Biochemist: The target is a protein-tyrosine-phosphatase from the Terrabacteria group: MANYHELIEGKVYIGGENALLEALQEQEITDVFDLRDTGTKAEGFPEHVTRHHFPIVEDEGGQEDSVQAAIQAVTAAVNDGKTVYFHCAGGRNRTGTVATGVLLELGHAANVEEAEALAKEKRPDINIKQDMRDILKGFYSSK

The starting binder is a nanobody: DVQLQASGGGSVQAGGSLRLSCVASQNIFSNGWVGWYRQVPGSQRERVALIALDITAYAGSVEGRFTISRDNAKNSIYLQMNNLKPEDSAVYYCRAVSERDYWGQGTQVTVSS

The two are predicted to dock like this:
């Protein structure tokens, strides 16, 4: 089985780029959010699945708006009844960051620390870097 | 080779309104997210509004006064600015982020007290 995980049962799947096509074959995913800053649409990507490109750049700073946009777009899709997959290259930093935010937005956790712990329980590969953690705390410091 | 052209800036009295437009040479506003930013000389560029999918977000200083919108058929995004204040004076830039990070050239807004 490819290395992807279910973040929210039947609704949200997360992983790396290398697990995307397998997730699409195995799950009823309708919307994919690609968080890579330089990635292109995968060969064999189904025509009936919508690809959204919400790039987040690592190790440069200034990514608050990109992270906010990705979290809000994924959350909106889930609240609209869509089944989603989101990924970066490895499914660790940027994917973990957005996963943490989505859990907070959908009310699954009370604060950043709790949401990150829940995300790591679902996908142990998650490894959020300090700059991304600082962004999340800036958005959710009172939660 | 995609270009964003921002327009609609100008001078207005406090309490007035302006509508900014940003036109893309290709359809780039339907895939990814878009926003409006502003910059006062000597300061960092500040996000004013964004659209991500169907969700809008605003800086606290403009919420309730500014409205971002998108018209994919016209390859355009807009910023309706109402009840303008002198502190809204800045160069306003449109931005589209998807395969690439595109910025418009800016349009000056000047609000007199």
């Amino acid at each position: 089985m490819a290395n992807y995980h279910e973040l929210i049962e039947g609704k949200v799947y997360i992983g790396g780029e290398n697990a995307l096509l397998e997730a699409l074959q195995e799950q009823e995913i309708t919307d994919v959010f690609d968080l890579r800053d330089t990635g292109t649409k995968a060969e064999g990507f189904p025509e009936h699945v919508t690809r959204h490109h919400f790039p987040i750049v690592e190790d440069e700073g200034g990514q608050e708006d990109s992270v906010q946009a990705a979290i809000q777009a994924v959350t909106a899709a889930v609240n609209d009844g869509k089944t989603v997959y989101f990924h970066c290259a490895g499914g660790r930093n940027r994917t973990g960051t957005v996963a943490t935010g989505v859990l907070l937005e959908l009310g699954h956790a009370a604060n950043v620390e709790e949401a990150e712990a829940l995300a790591k329980e679902k996908r142990p590969d998650i490894n959020i870097k300090q700059d991304m953690r600082d962004i999340l705390k800036g958005f959710y410091s009172s939660k | 080779d995609v270009q964003l052209q921002a327009s609609g800036g100008g001078s207005v009295q406090a309490g007035g309104s302006l509508r900014l437009s940003c036109v893309a040479s290709q359809n780039i506003f339907s895939n990814g997210w878009v926003g409006w930013y502003r910059q006062v000389p000597g300061s960092q560029r500040e996000r004013v509004a964004l659209i991500a999918l169907d969700i809008t977000a605003y800086a606290g200083s403009v919420e309730g006064r500014f409205t971002i919108s998108r018209d994919n058929a016209k390859n355009s995004i807009y910023l309706q600015m109402n009840n303008l204040k002198p502190e809204d004076s800045a160069v306003y830039y449109c931005r589209a982020v998807s395969e690439r990070d595109y910025w418009g050239q800016g349009t000056q807004v000047t609000v007199s007290s």

Where do they meet?

Structural biologist: Every structure and binding effect here is predicted; none is measured. Numbering runs sequentially along each chain, without an antibody scheme.

The target offers a helical face from D65 to D80, beside a strand from T50 to H53 that leads into F54 and P55. Nanobody W33, in CDR1, rests against target F54, D65, S66 and A69. In the framework, Y37 hydrogen-bonds to target D65 and R47 forms a salt bridge with it. CDR2 lays A52, L53 and I55 along the helix. In CDR3, V97 meets target P55, while S98 and E99 reach the strand.

Biochemist: That is our first baseline. If it acquires E99W, which way would binding move?

Structural biologist: Probably nowhere; the prediction is flat, so the baseline stays. The glutamate has a salt bridge to target R51 and a hydrogen bond to H53. Tryptophan lies against target D34, R51 and H53, with a backbone hydrogen bond to H53. The added packing may offset the lost charge pair.

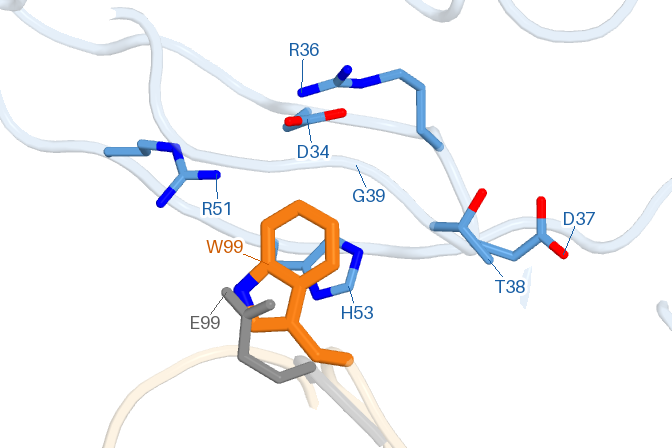
E99W near target D34, R51 and H53, with the old side chain gray, the new one orange and target residues blue. Throughout, dashed lines are the polar contacts of just the one model drawn; the text goes by what most predictions agree on, which may be fewer bonds.

Biochemist: Does W33E improve binding, or is it a liability?

Structural biologist: It's predicted to be a severe liability. The variant has no reliable bound position. Replacing the large ring probably removes central packing and puts a negative charge beside target D65.

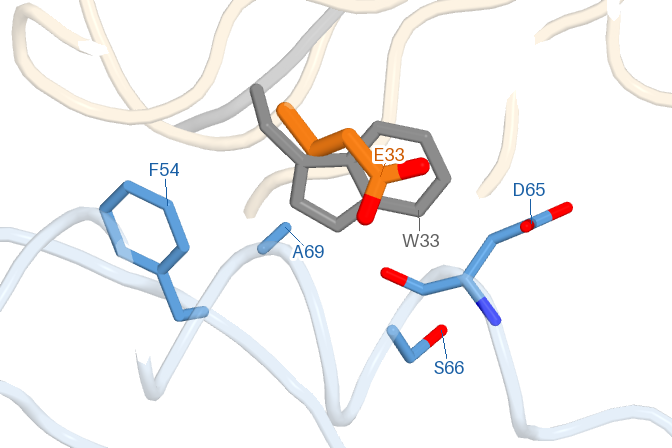
W33E laid onto the baseline's pose, with target F54, D65, S66 and A69.

Biochemist: Suppose S98D were present. Would this be a poorer binder?

Structural biologist: Yes, a far poorer one in the model. Serine makes a backbone hydrogen bond to target H53, whereas aspartate only grazes target H53 and P55. That small difference doesn't explain so large a drop.

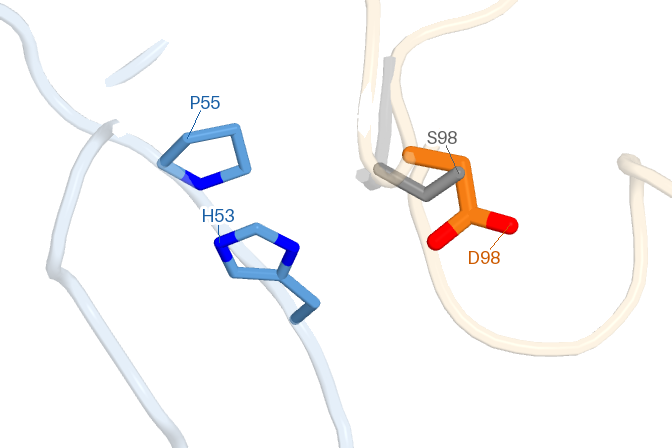
S98D beside target H53 and P55.

Biochemist: Is the effect of W33S+L53I+S98G on affinity positive, negative or null?

Structural biologist: Strongly negative, as computed. No convincing complex forms. Serine can hardly replace the tryptophan's packing, but the mutations also alter the leucine touching target F33 and A73 and the serine bonded to target H53, so I can't apportion blame.

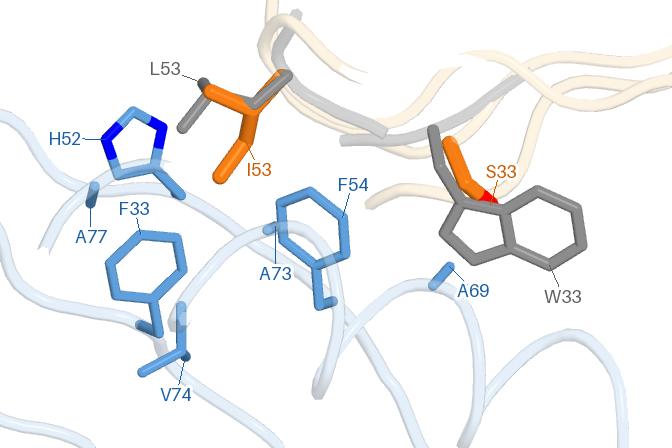
W33S and L53I laid onto the baseline's pose, with target F33, F54, A69 and A73.

Biochemist: Which way would binding move with W33F+S98V?

Structural biologist: Sharply downward, the prediction says. The nanobody's placement becomes uncertain. Phenylalanine is aromatic but smaller, and may cover the patch around target F54 less well, though the valine could also be responsible.

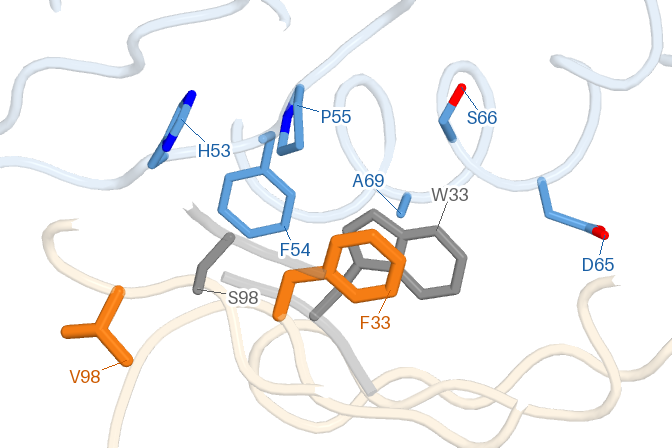
W33F+S98V with target H53, F54, P55 and D65.

Biochemist: Is I55L a help or a liability?

Structural biologist: Neither; it's modelled as neutral and isn't kept. Both isomers sit against target Q72 and A76. In this design, nanobody D54 also comes close to target D80, a like charge.

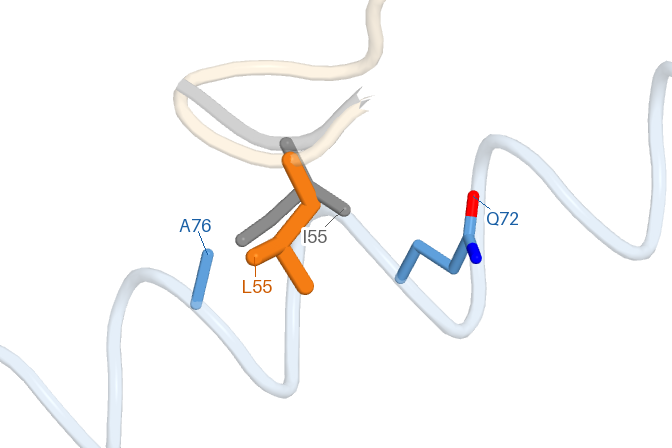
I55L against target Q72 and A76.

Biochemist: Would D54T make a poorer binder?

Structural biologist: No, a better one by prediction, and it becomes the baseline. The aspartate has no steady contact, and threonine only brushes target A76. I infer that removing a negative charge near target D80 helps. Elsewhere, nanobody E99 gains a backbone hydrogen bond to target H53, and nanobody A52 loses touch with target F54.

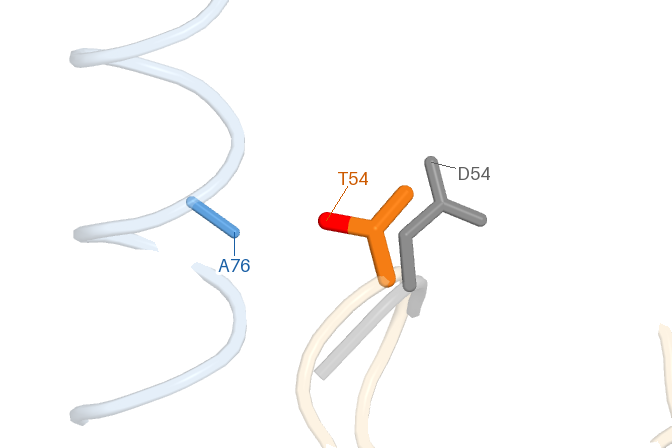
D54T near target A76.

Biochemist: What effect does N31L+G32F+S98D have on affinity?

Structural biologist: A large negative one is expected. No dependable pose emerges. In the baseline, N31 pairs backbone to backbone with target H53, and G32 skims target H53 and F54. A ring replacing glycine may disrupt that pairing, but S98D is already damaging alone.

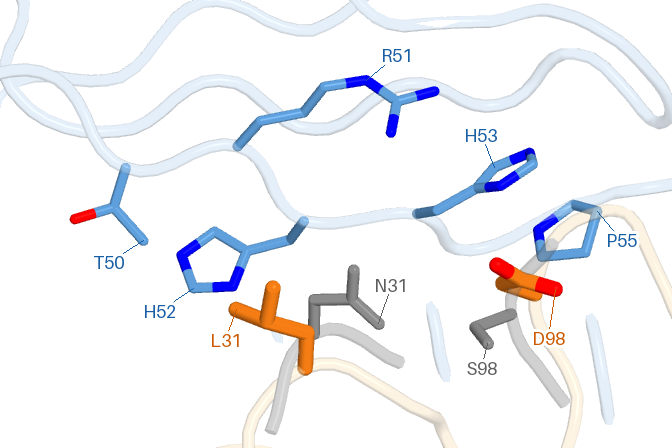
N31L and S98D laid onto the baseline's pose, with target R51, H52, H53 and P55.

Biochemist: If the baseline acquires S30V+S98Y, where does binding go?

Structural biologist: Probably nowhere; it computes about level, and neither mutation is kept. Nanobody position 30 has no steady contact either way. Tyrosine trades serine's backbone hydrogen bond for packing against target H53, while nanobody E99 loses its salt bridge to target R51, plus a hydrogen bond and packing at H53. So position 98 can accept bulk, apparently at its neighbour's expense.

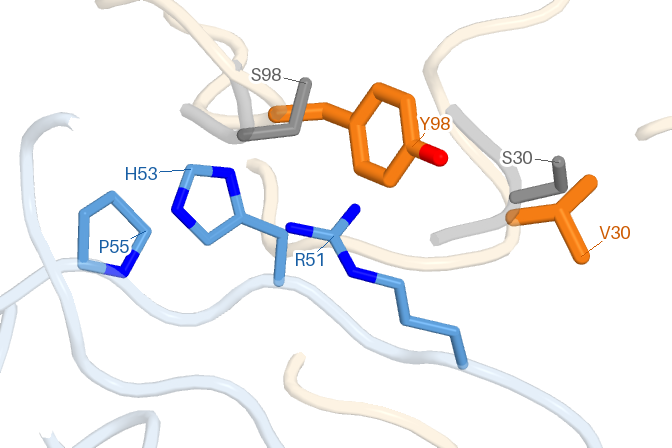
S30V+S98Y with target R51, H53 and P55.

Biochemist: Does G32P improve binding or hurt it?

Structural biologist: It hurts predicted binding badly. The model cannot settle on a complex. Proline adds bulk and restricts the backbone right beside nanobody N31, which may prevent a close approach to the target strand.

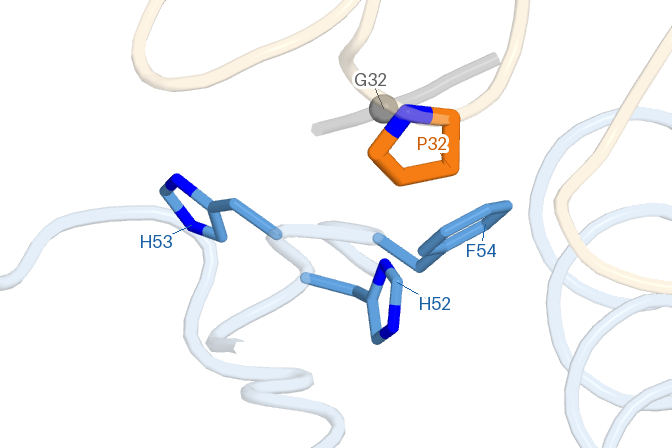
G32P laid onto the baseline's pose, with target H52, H53 and F54.

Biochemist: Suppose L53Y+I55V were present. Would binding suffer?

Structural biologist: No, it's expected to improve, and both mutations join D54T in the baseline. Leucine touches target A73 and A77. Tyrosine keeps those, adds target H52 and A76, and hydrogen-bonds to D80. The small alanines plausibly leave room for a ring whose hydroxyl can reach the acid. Valine holds target Q72 but gives up A76, and nanobody A52 regains target F54. The tyrosine's contacts are suggestive, but the gain belongs to the pair.

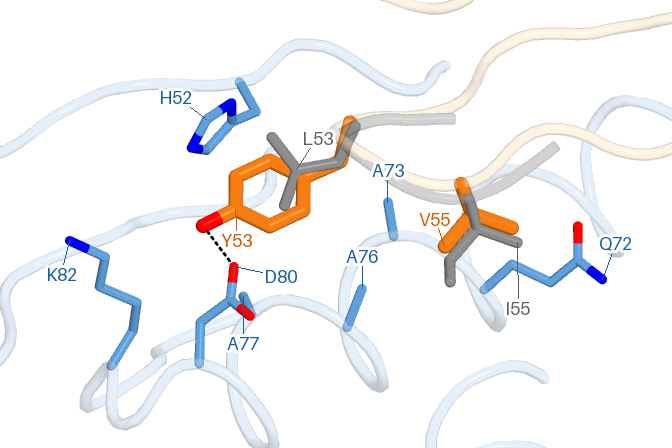
L53Y+I55V with target H52, Q72, A73, A76, A77 and D80.

Biochemist: Is N31D+R95Y+S98R positive, negative or null for affinity?

Structural biologist: Heavily negative in the prediction. There's no trustworthy pose to inspect. Beforehand, N31 has its backbone bond to target H53, R95 lightly touches target D65, and S98 now only grazes target H53 and P55. Losing a positive charge near target D65 might matter, but no mutation is isolated.

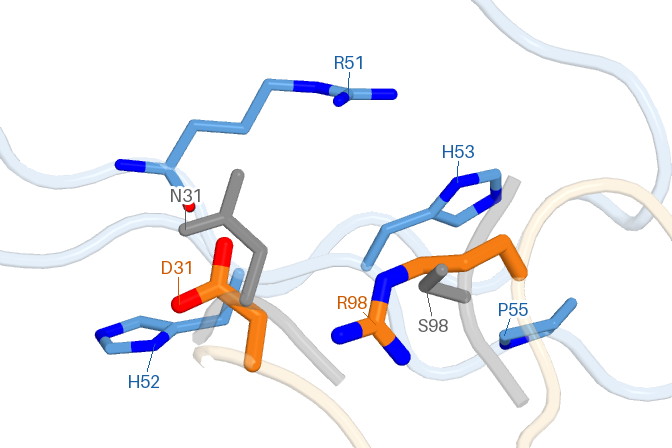
N31D and S98R laid onto the baseline's pose, with target R51, H52, H53 and P55.

Biochemist: Which direction would N31T+W33Y+A52W take binding?

Structural biologist: Far downward, by the model. The binding geometry is unresolved. Nanobody W33 and A52 both press against target F54 and A69, so shrinking one and greatly enlarging the other probably spoils their fit. Threonine may also disturb the backbone pairing.

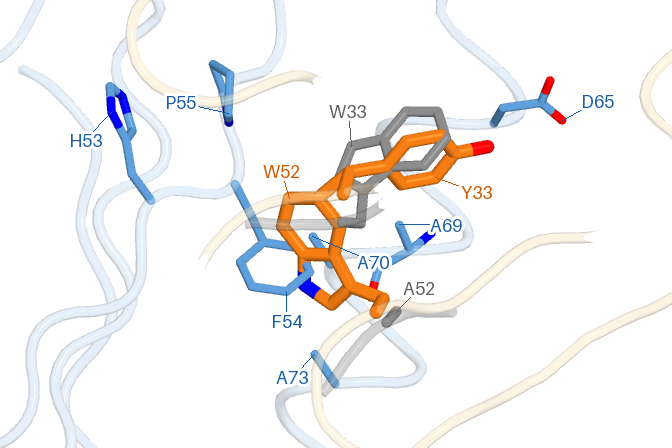
W33Y and A52W laid onto the baseline's pose, with target F54, D65, A69 and A73.

Biochemist: Is L50Y+Y53E+S98G an improvement or a liability?

Structural biologist: A major predicted liability. The nanobody finds no clear seat. Its L50 and S98 make only light contacts in the baseline, but Y53 is well engaged. Glutamate there would remove the ring and bring an acid toward target D80, one plausible cause among these changes.

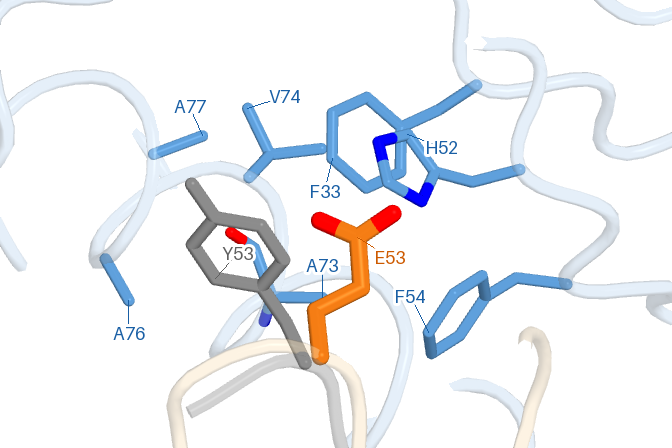
Y53E laid onto the baseline's pose, with target H52, A73, A76 and A77.

Biochemist: With A52V+V55Y+S98D, would it be a poorer binder?

Structural biologist: Yes, much poorer, as modelled. No credible arrangement appears. Larger side chains may crowd target F54 and A69, where the alanine sits, or target Q72, where the valine sits. However, S98D could account for the loss by itself.

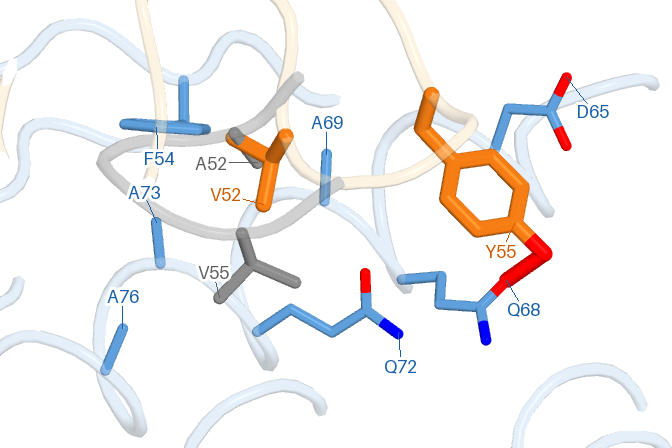
A52V and V55Y with target F54, A69, Q72 and A76.

Biochemist: How does G32S+T54M affect affinity?

Structural biologist: The computed effect is strongly negative. Serine skims target H53 and F54 just as glycine does, and methionine lies against target D80, which threonine only brushes. These contacts don't explain the drop. Perhaps the loop needs glycine's flexibility, or a greasy side chain suits that acid poorly.

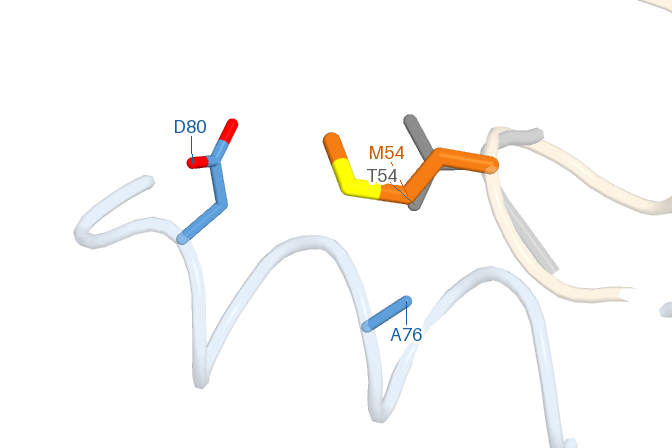
T54M beside target A76 and D80.

Biochemist: If the baseline acquires A52V+Y53L+S98T, which way does binding move?

Structural biologist: Steeply downward, in the prediction. The pose is too uncertain to read. Returning to leucine forfeits the hydrogen bond to target D80, but earlier baselines dock with leucine, so I suspect the other mutations contribute, perhaps through valine crowding target F54 and A69.

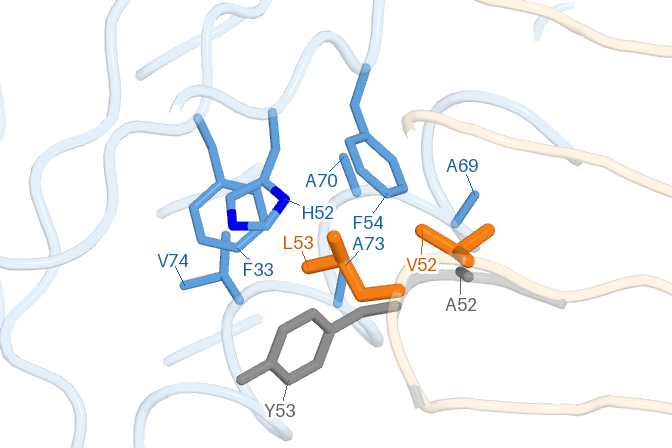
A52V and Y53L laid onto the baseline's pose, with target H52, F54, A69 and A73.

Biochemist: Does V34A+A57L+E99D improve binding, or is it a liability?

Structural biologist: It improves predicted binding, and all three are kept. Leucine rests against target Q68, which alanine scarcely reaches, and nanobody L50 now meets target A69. Nanobody position 34 has no steady contact before or after. Aspartate gives up glutamate's salt bridge to target R51 and hydrogen bond to H53, only grazing target D37 and H53. Better helix packing may outweigh that loss, though the individual effects are unknown.

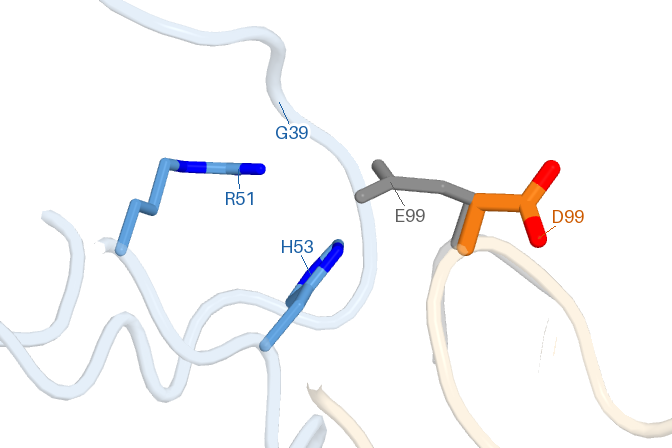
E99D near target G39, R51 and H53.

Biochemist: Which design comes out best overall?

Structural biologist: The one carrying V34A+L53Y+D54T+I55V+A57L+E99D, predicted to bind far better than the start, with a confidently modelled interface: DVQLQASGGGSVQAGGSLRLSCVASQNIFSNGWAGWYRQVPGSQRERVALIAYTVTLYAGSVEGRFTISRDNAKNSIYLQMNNLKPEDSAVYYCRAVSDRDYWGQGTQVTVSS

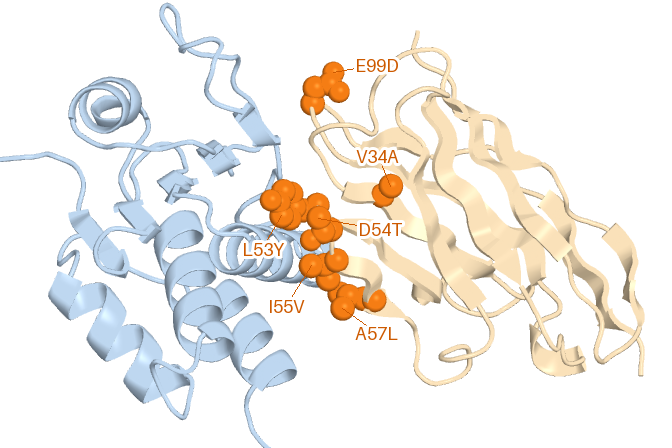
The whole final complex, with the target pale blue, the nanobody pale orange and side chains that differ from the start as orange spheres.

Biochemist: So what does this target want from a binder?

Structural biologist: The predictions favor tryptophan at nanobody position 33 and a small alanine at 52, together covering target F54 and A69. Around them, nanobody Y37 and R47 supply a hydrogen bond and a positive charge for target D65, nanobody V97 covers target P55, and nanobody N31, with glycine next door, pairs with the backbone of target H53.

Along the helix, they favor tyrosine at nanobody position 53, reaching target D80, neutral threonine at 54, and aliphatic side chains at 50, 55 and 57. The salt bridge from position 99 appears dispensable.

They disfavor acids at nanobody positions 33, 54 and 98, and proline at 32. Other replacements of G32 or W33, extra bulk at 52 and an acid at 53 also look risky, although that evidence comes only from combined mutations.